# Mutating a minibinder against a PcfJ domain-containing protein

The surface this binder covers is made of two short helical stretches, a histidine-bearing loop between them, and a neighboring strand and loop. It belongs to a PcfJ domain-containing protein from Hyphomicrobiales, and the sequence shown may be just one domain of that protein.

Target sequence: MAGAALTDWSWSPSKGAATRDAYVIMQLRTAEDLVAESRAMHHCVASYADKCIAGHASIWSLRYRHAGKTQRLLTIELNPRHRAVQIRGFANRVAHADERKVLERWAKARGIELPQT

Starting binder, 74 residues: SEIASIAKFLDRTSARINASKGKLTSEEIKTLLANINQRKSEFLSLVAKGKLSPEFAELFFEQFEFRKKLLRQQ

Folding the sequences together gives this model.
Amino acid sequence: MAGAALTDWSWSPSKGAATRDAYVIMQLRTAEDLVAESRAMHHCVASYADKCIAGHASIWSLRYRHAGKTQRLLTIELNPRHRAVQIRGFANRVAHADERKVLERWAKARGIELPQT
Amino acid sequence: SEIASIAKFLDRTSARINASKGKLTSEEIKTLLANINQRKSEFLSLVAKGKLSPEFAELFFEQFEFRKKLLRQQ
């Protein structure tokens, strides 16, 4: 089952206990979550709701939190073998290099395989 | 599924528009708009058959219109 053993993940690039910013990767678990992501990012991930219910995919959102604000950066589809089969930003842009580095930290921490780029 | 195919088309279309960096020709724009309208017609048929909730139908209508807006702004 894609994502069944994975919990949400966060990492702060800032040193120390007083984190001023953090990257968060969280699973989108409801149809409402998928619709909100699709609407904000202008991609069609909400159509994957049935696939997620069947356990064929899990959808994850990379967000950046800073100064009490949260910005959506990327949407990631994982298959049941914990391989990222699609990574897309706003209007299906490709991930930026700094975003890719955050995904690599997540992938190492969670045993996720990222696509070659 | 038919909905997944339409979703994939919409995603590929916005990816193509973004990759073009504003350099699509008038003929390419006309072709893309025609393809979007064709897929929207197919989508409307699925809605008429009761294949989607109203919320998903509205979301997809917004996605079709967003891509048409991007092309018209070229």

All structures and changes in binding here are predictions, not measurements. Each round compares a mutant with the parent, the best design up to that point. At the outset, the modelled binder has no reliable position on the target.

## Round 1: A to I at position 15

Q: Binder residue A15, in helix 1, has no contacts we can assign yet. What does a larger, branched isoleucine do?

A: The score is essentially unchanged, and the parent stays. The mutant's placement is also uncertain, so this says little about the position.

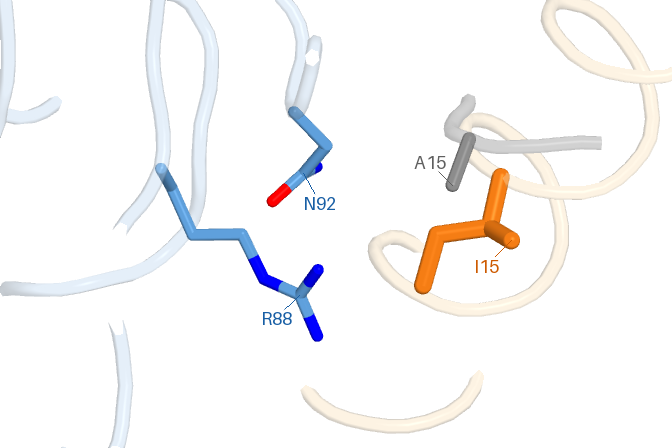
A to I at position 15, with the old side chain in gray, the new one in orange, and target residues R88 and N92 in blue. Throughout, dashed lines are the polar contacts of just the one model drawn; the text counts only contacts that most of the models share.

## Round 2: L to T at position 10

Q: L10 is also in helix 1, with no known partner. How does the smaller, more polar threonine compare?

A: It underperforms in silico and is dropped. There is no dependable complex to explain why, though threonine offers less hydrophobic surface and generally suits a helix less well.

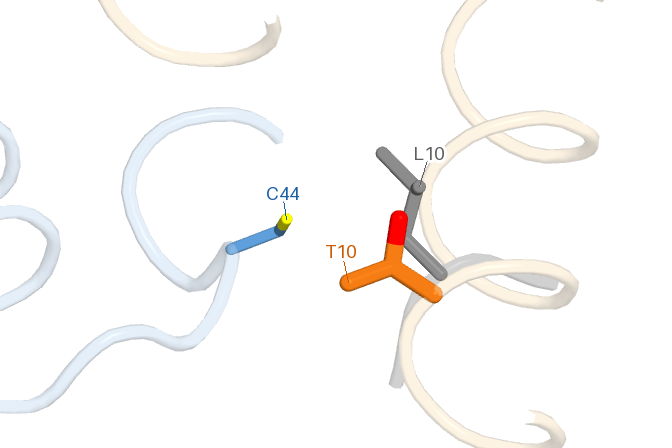
L to T at position 10, shown with target C44.

## Round 3: D to N at position 11

Q: The contacts of D11 in helix 1 are likewise unresolved. What happens when asparagine removes its charge?

A: The two designs come out about level, so D11 stays. N11 does hydrogen-bond to the backbone of target C44 and rests against target R88 and N92, but these contacts bring no clear predicted advantage.

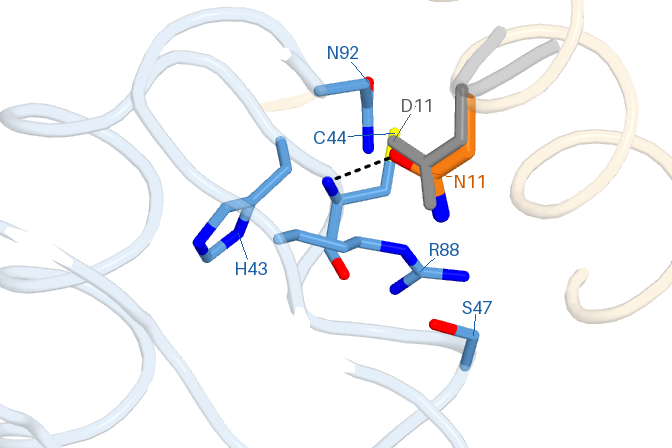
D to N at position 11, with target H43, C44, S47, R88 and N92.

## Round 4: S to I at position 14

Q: S14 is a small polar residue in helix 1, with no assignable contacts so far. How does isoleucine fare there?

A: It is inferior by the score and is discarded. The binder still has no settled placement, so contacts cannot account for the result.

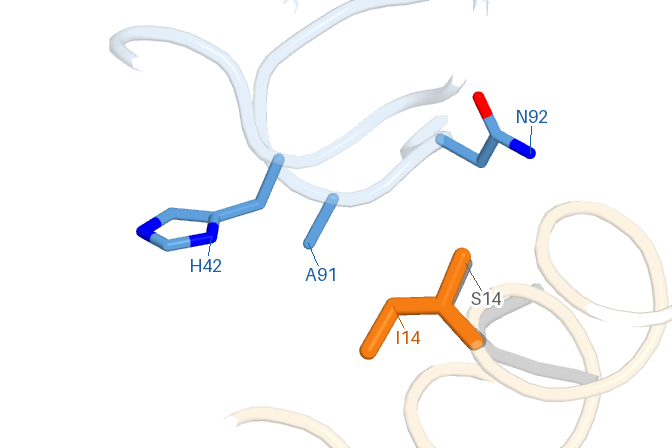
S to I at position 14, near target H42, A91 and N92.

## Round 5: S to Y at position 14

Q: At the same serine, what about tyrosine, which keeps a hydroxyl but adds a ring?

A: This too is computed to be unfavorable, and S14 remains. The complex is again uncertain. Both replacements are bulkier than serine, which may point to limited room.

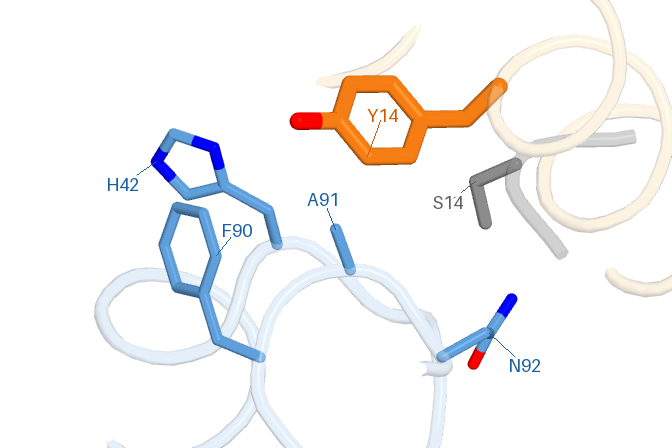
S to Y at position 14, with target H42, F90, A91 and N92.

## Round 6: E to I at position 55

Q: E55, in helix 3, has no defined partner either. What comes of trading its charge for a hydrophobic side chain?

A: The mutation is neutral in silico, and the parent is kept. No trustworthy binding arrangement emerges.

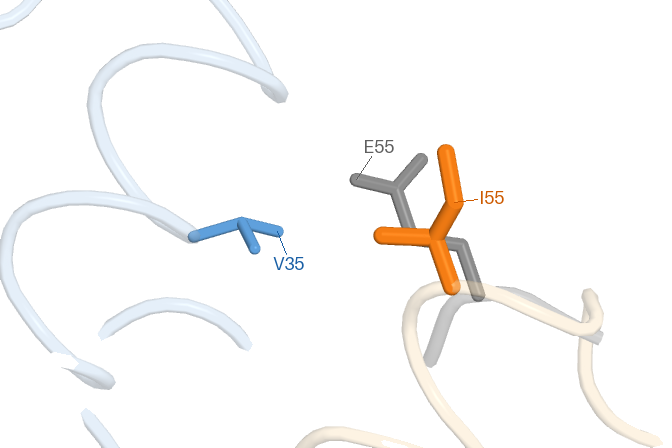
E to I at position 55, shown with target V35.

## Round 7: A to M at position 4

Q: A4 lies near the start of helix 1, its contacts unknown. What does a long, flexible methionine do?

A: It outperforms alanine in silico, and this design becomes the parent. The binder now has a credible placement, with M4 lying against target S47 and Y48. Methionine probably reaches a surface that alanine is too short to cover, and its nonpolar chain suits a tyrosine ring.

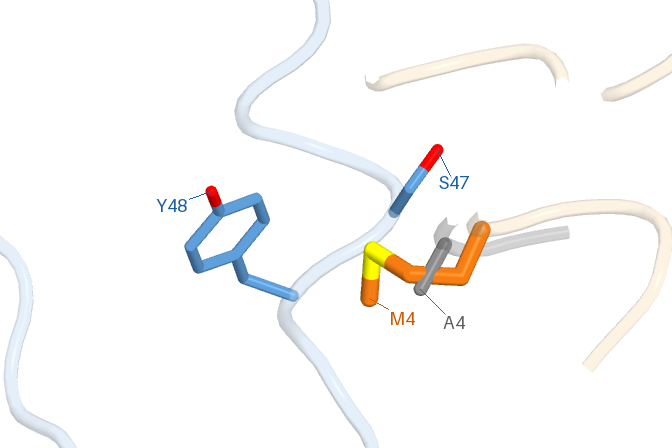
A to M at position 4, with target S47 and Y48.

## Round 8: S to T at position 14

Q: In this parent, S14 sits against target A91 and N92. What is the effect of threonine's extra methyl group?

A: The mutant is inferior by the score and is set aside. Its placement on the target becomes uncertain again. As with isoleucine and tyrosine, the likely problem is added bulk beside the target's loop.

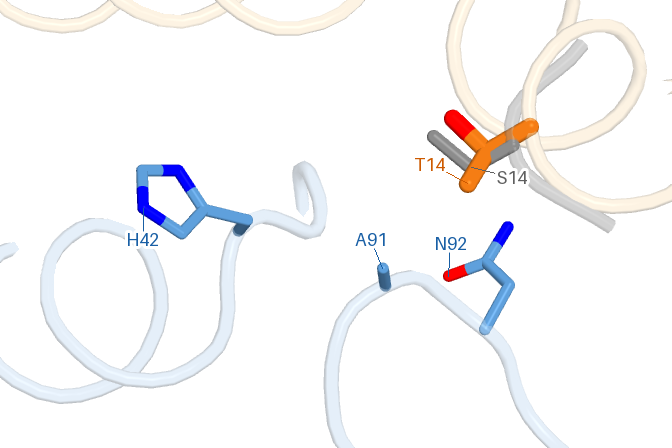
S to T at position 14, near target H42, A91 and N92.

## Round 9: A to G at position 7

Q: A7, in helix 1, only grazes target C44 and S47. What follows from removing its methyl group?

A: The mutation is computed to be strongly favorable and is carried forward. G7 makes the same faint contacts, so the visible changes lie elsewhere. Binder D11 gains a hydrogen bond to target N92, and binder E55 meets target V35 and forms a salt bridge with target R39, while M4 loses touch with S47. Glycine usually costs helix stability, but here it may let the helix settle more comfortably against the target.

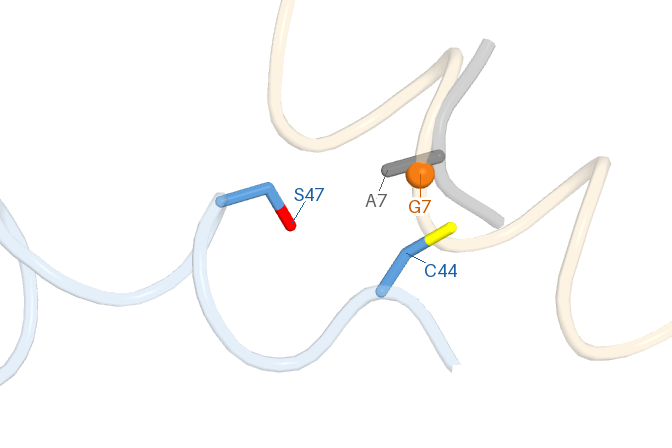
A to G at position 7, with target C44 and S47.

## Round 10: I to R at position 3

Q: Binder I3, in helix 1, brushes target S47. How does a long, positively charged arginine compare?

A: It underperforms by a wide margin in silico, so I3 stays. R3 lies against S47 and forms a salt bridge with target D50. On helix 3, however, L59 loses contact with target V35, and E58 replaces E55 as the partner of target R39. The arginine may shift the whole binder, at a cost that its own salt bridge cannot repay.

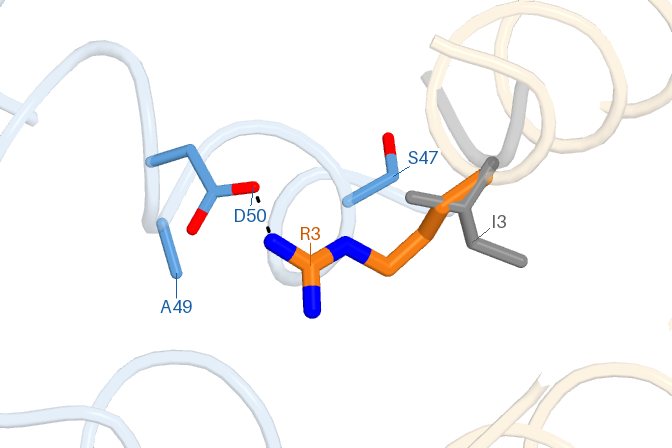
I to R at position 3, with target S47, A49 and D50.

## Round 11: F to L at position 56

Q: F56, in helix 3, rests on target A46. What happens with leucine, still hydrophobic but smaller?

A: Leucine is superior by the score and joins the parent. L56 keeps the A46 contact and binder F60 now reaches target S47, although the E55 salt bridge to R39 disappears. Removing the ring plausibly lets this part of helix 3 fit more closely.

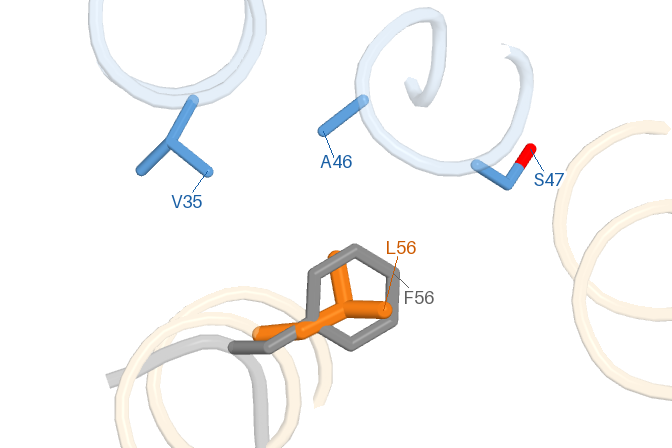
F to L at position 56, with target V35, A46 and S47.

## Round 12: R to N at position 67

Q: R67, in helix 3, hydrogen-bonds to the backbone of target H42. What does the shorter, neutral asparagine do?

A: The change is computed to be unfavorable and is not kept. N67 makes no lasting contact with the target, probably for lack of reach. Binder Q63 also loses its hydrogen bond to the backbone of target S38, and I3 leaves S47. S14 trades packing for a hydrogen bond with N92, and E58 pairs with R39, but these apparently do not compensate.

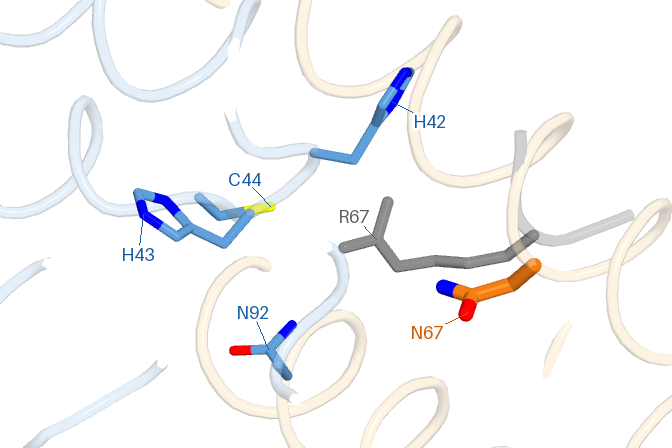
R to N at position 67, with target H42, H43, C44 and N92.

## Round 13: F to S at position 66

Q: F66, in helix 3, lies against target H42, F90 and A91. How does a small, polar serine fare?

A: It is far inferior by the score, and F66 is retained. S66 has no persistent target contact. Binder Q63 loses its hold on target S38 and H42, and R67 loses its bond to the H42 backbone. The phenyl ring seems to bridge the target's two loops and keep its polar neighbors in position.

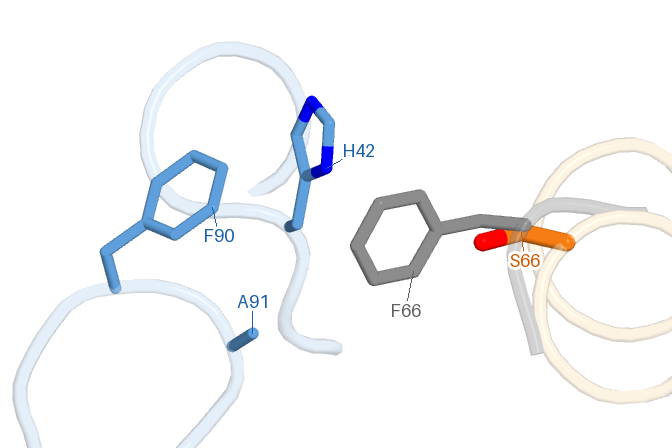
F to S at position 66, with target H42, F90 and A91.

## Round 14: L to A at position 59

Q: L59, in helix 3, touches target V35, S38 and R39. What is the result of trimming it to alanine?

A: The mutant outperforms the parent in silico and takes its place. A59 touches only R39, but binder Q63 gains a hydrogen bond to target H42, R67 gains one to target N92, and M4 returns to S47. Leucine may have been acting as a spacer, holding other side chains away from their partners.

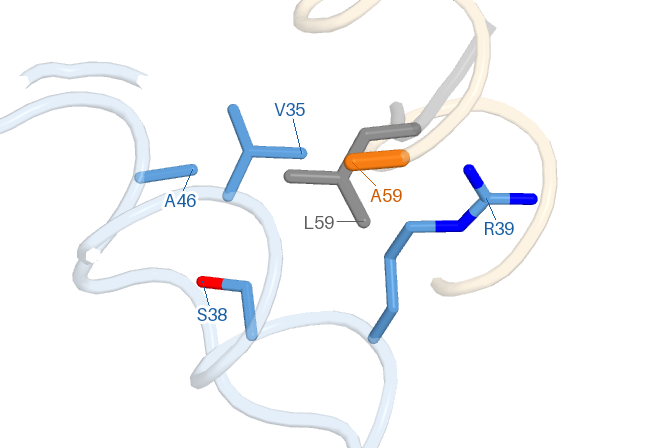
L to A at position 59, with target V35, S38, R39 and A46.

## Round 15: S to T at position 14

Q: S14 now rests on target N92. What does threonine do in this parent?

A: Once more it is computed to be unfavorable, and serine stays. T14 touches both A91 and N92, but binder R67 loses its hydrogen bond to N92. Crowding at this loop would fit every replacement tried here.

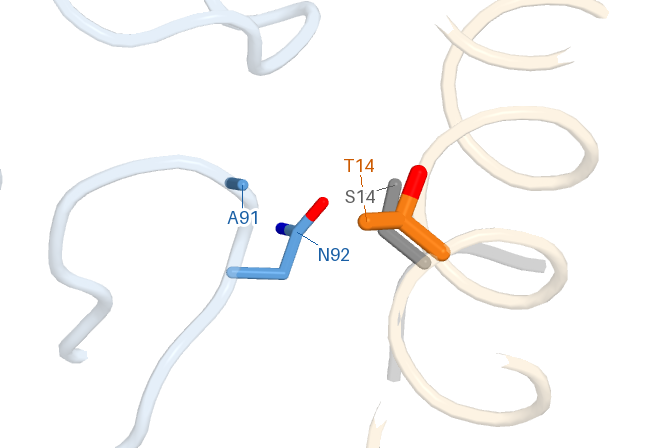
S to T at position 14, with target A91 and N92.

## Round 16: S to A at position 20

Q: S20, in helix 1, has no regular contact with the target. What does removing its hydroxyl do?

A: The score hardly moves, and the parent stands. A20 does not engage the target either, which probably explains the indifference.

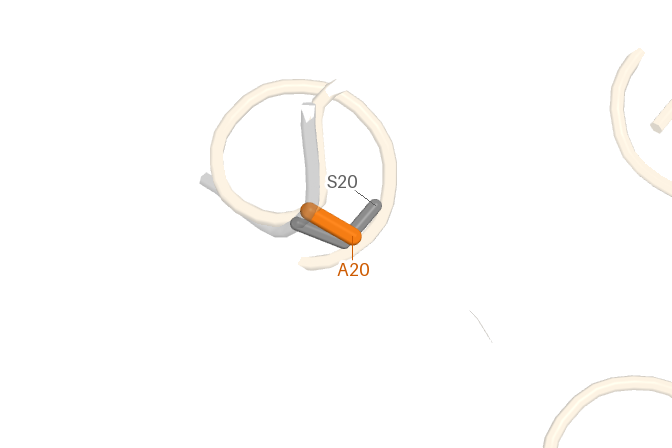
S to A at position 20, with no target residue near enough to draw.

## Round 17: F to T at position 66

Q: F66 still lies against target H42, F90 and A91. How does the small, branched threonine compare?

A: It underperforms badly in silico and is rejected. T66 only skims H42. The Q63 bond to H42, the R67 bond to N92 and the M4 contact with S47 all vanish, and binder E55 ends up near the like-charged target E32. Like serine, threonine seems too small and polar to replace the ring.

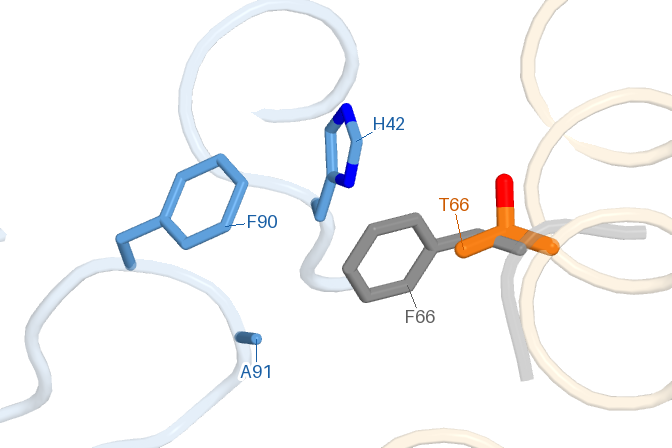
F to T at position 66, with target H42, F90 and A91.

## The final design

The best design is the one from round 14. It carries A to M at position 4, A to G at position 7, F to L at position 56 and L to A at position 59. It is far superior to the start by the score, and its interface is predicted with confidence.

Final binder: SEIMSIGKFLDRTSARINASKGKLTSEEIKTLLANINQRKSEFLSLVAKGKLSPELAEAFFEQFEFRKKLLRQQ

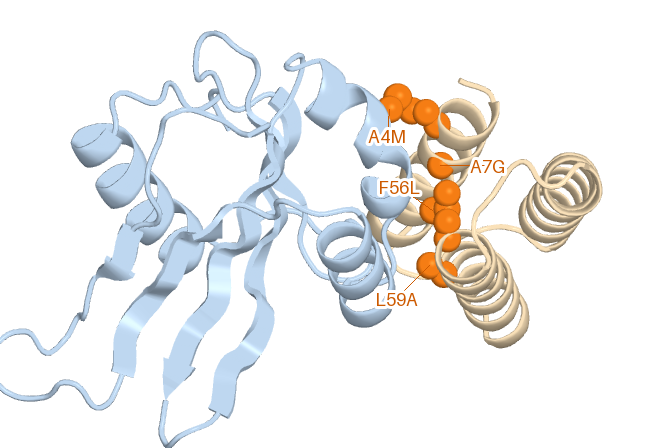
The whole final complex, with the target in pale blue, the binder in pale orange, and side chains that differ from the start as orange spheres.

## What this target wants from a binder

On helix 1, the predictions favor a long hydrophobic side chain at position 4, where methionine covers target S47, Y48 and K51. Nearby, I3 rests on S47 and L10 on C44. Polar residues also contribute: D11 hydrogen-bonds to target N92 and the C44 backbone, and N18, never mutated, bonds to the A91 backbone.

On helix 3, they favor a large aromatic ring at position 66, against target H42, F90 and A91, and a long hydrogen-bond donor at 67, where arginine reaches H42 and N92. Binder F60 lies on C44 and S47, E62 forms a salt bridge with R39, and Q63 bonds to S38 and H42, though no round tests those three positions.

Elsewhere, the predictions favor leaving room: glycine at 7, serine at 14, leucine over phenylalanine at 56, and alanine at 59. They argue against extra bulk at 14, arginine at 3, threonine at 10, small polar residues at 66 and a shorter side chain at 67. In these models, a side chain that gains contacts of its own can still cost the interface more elsewhere.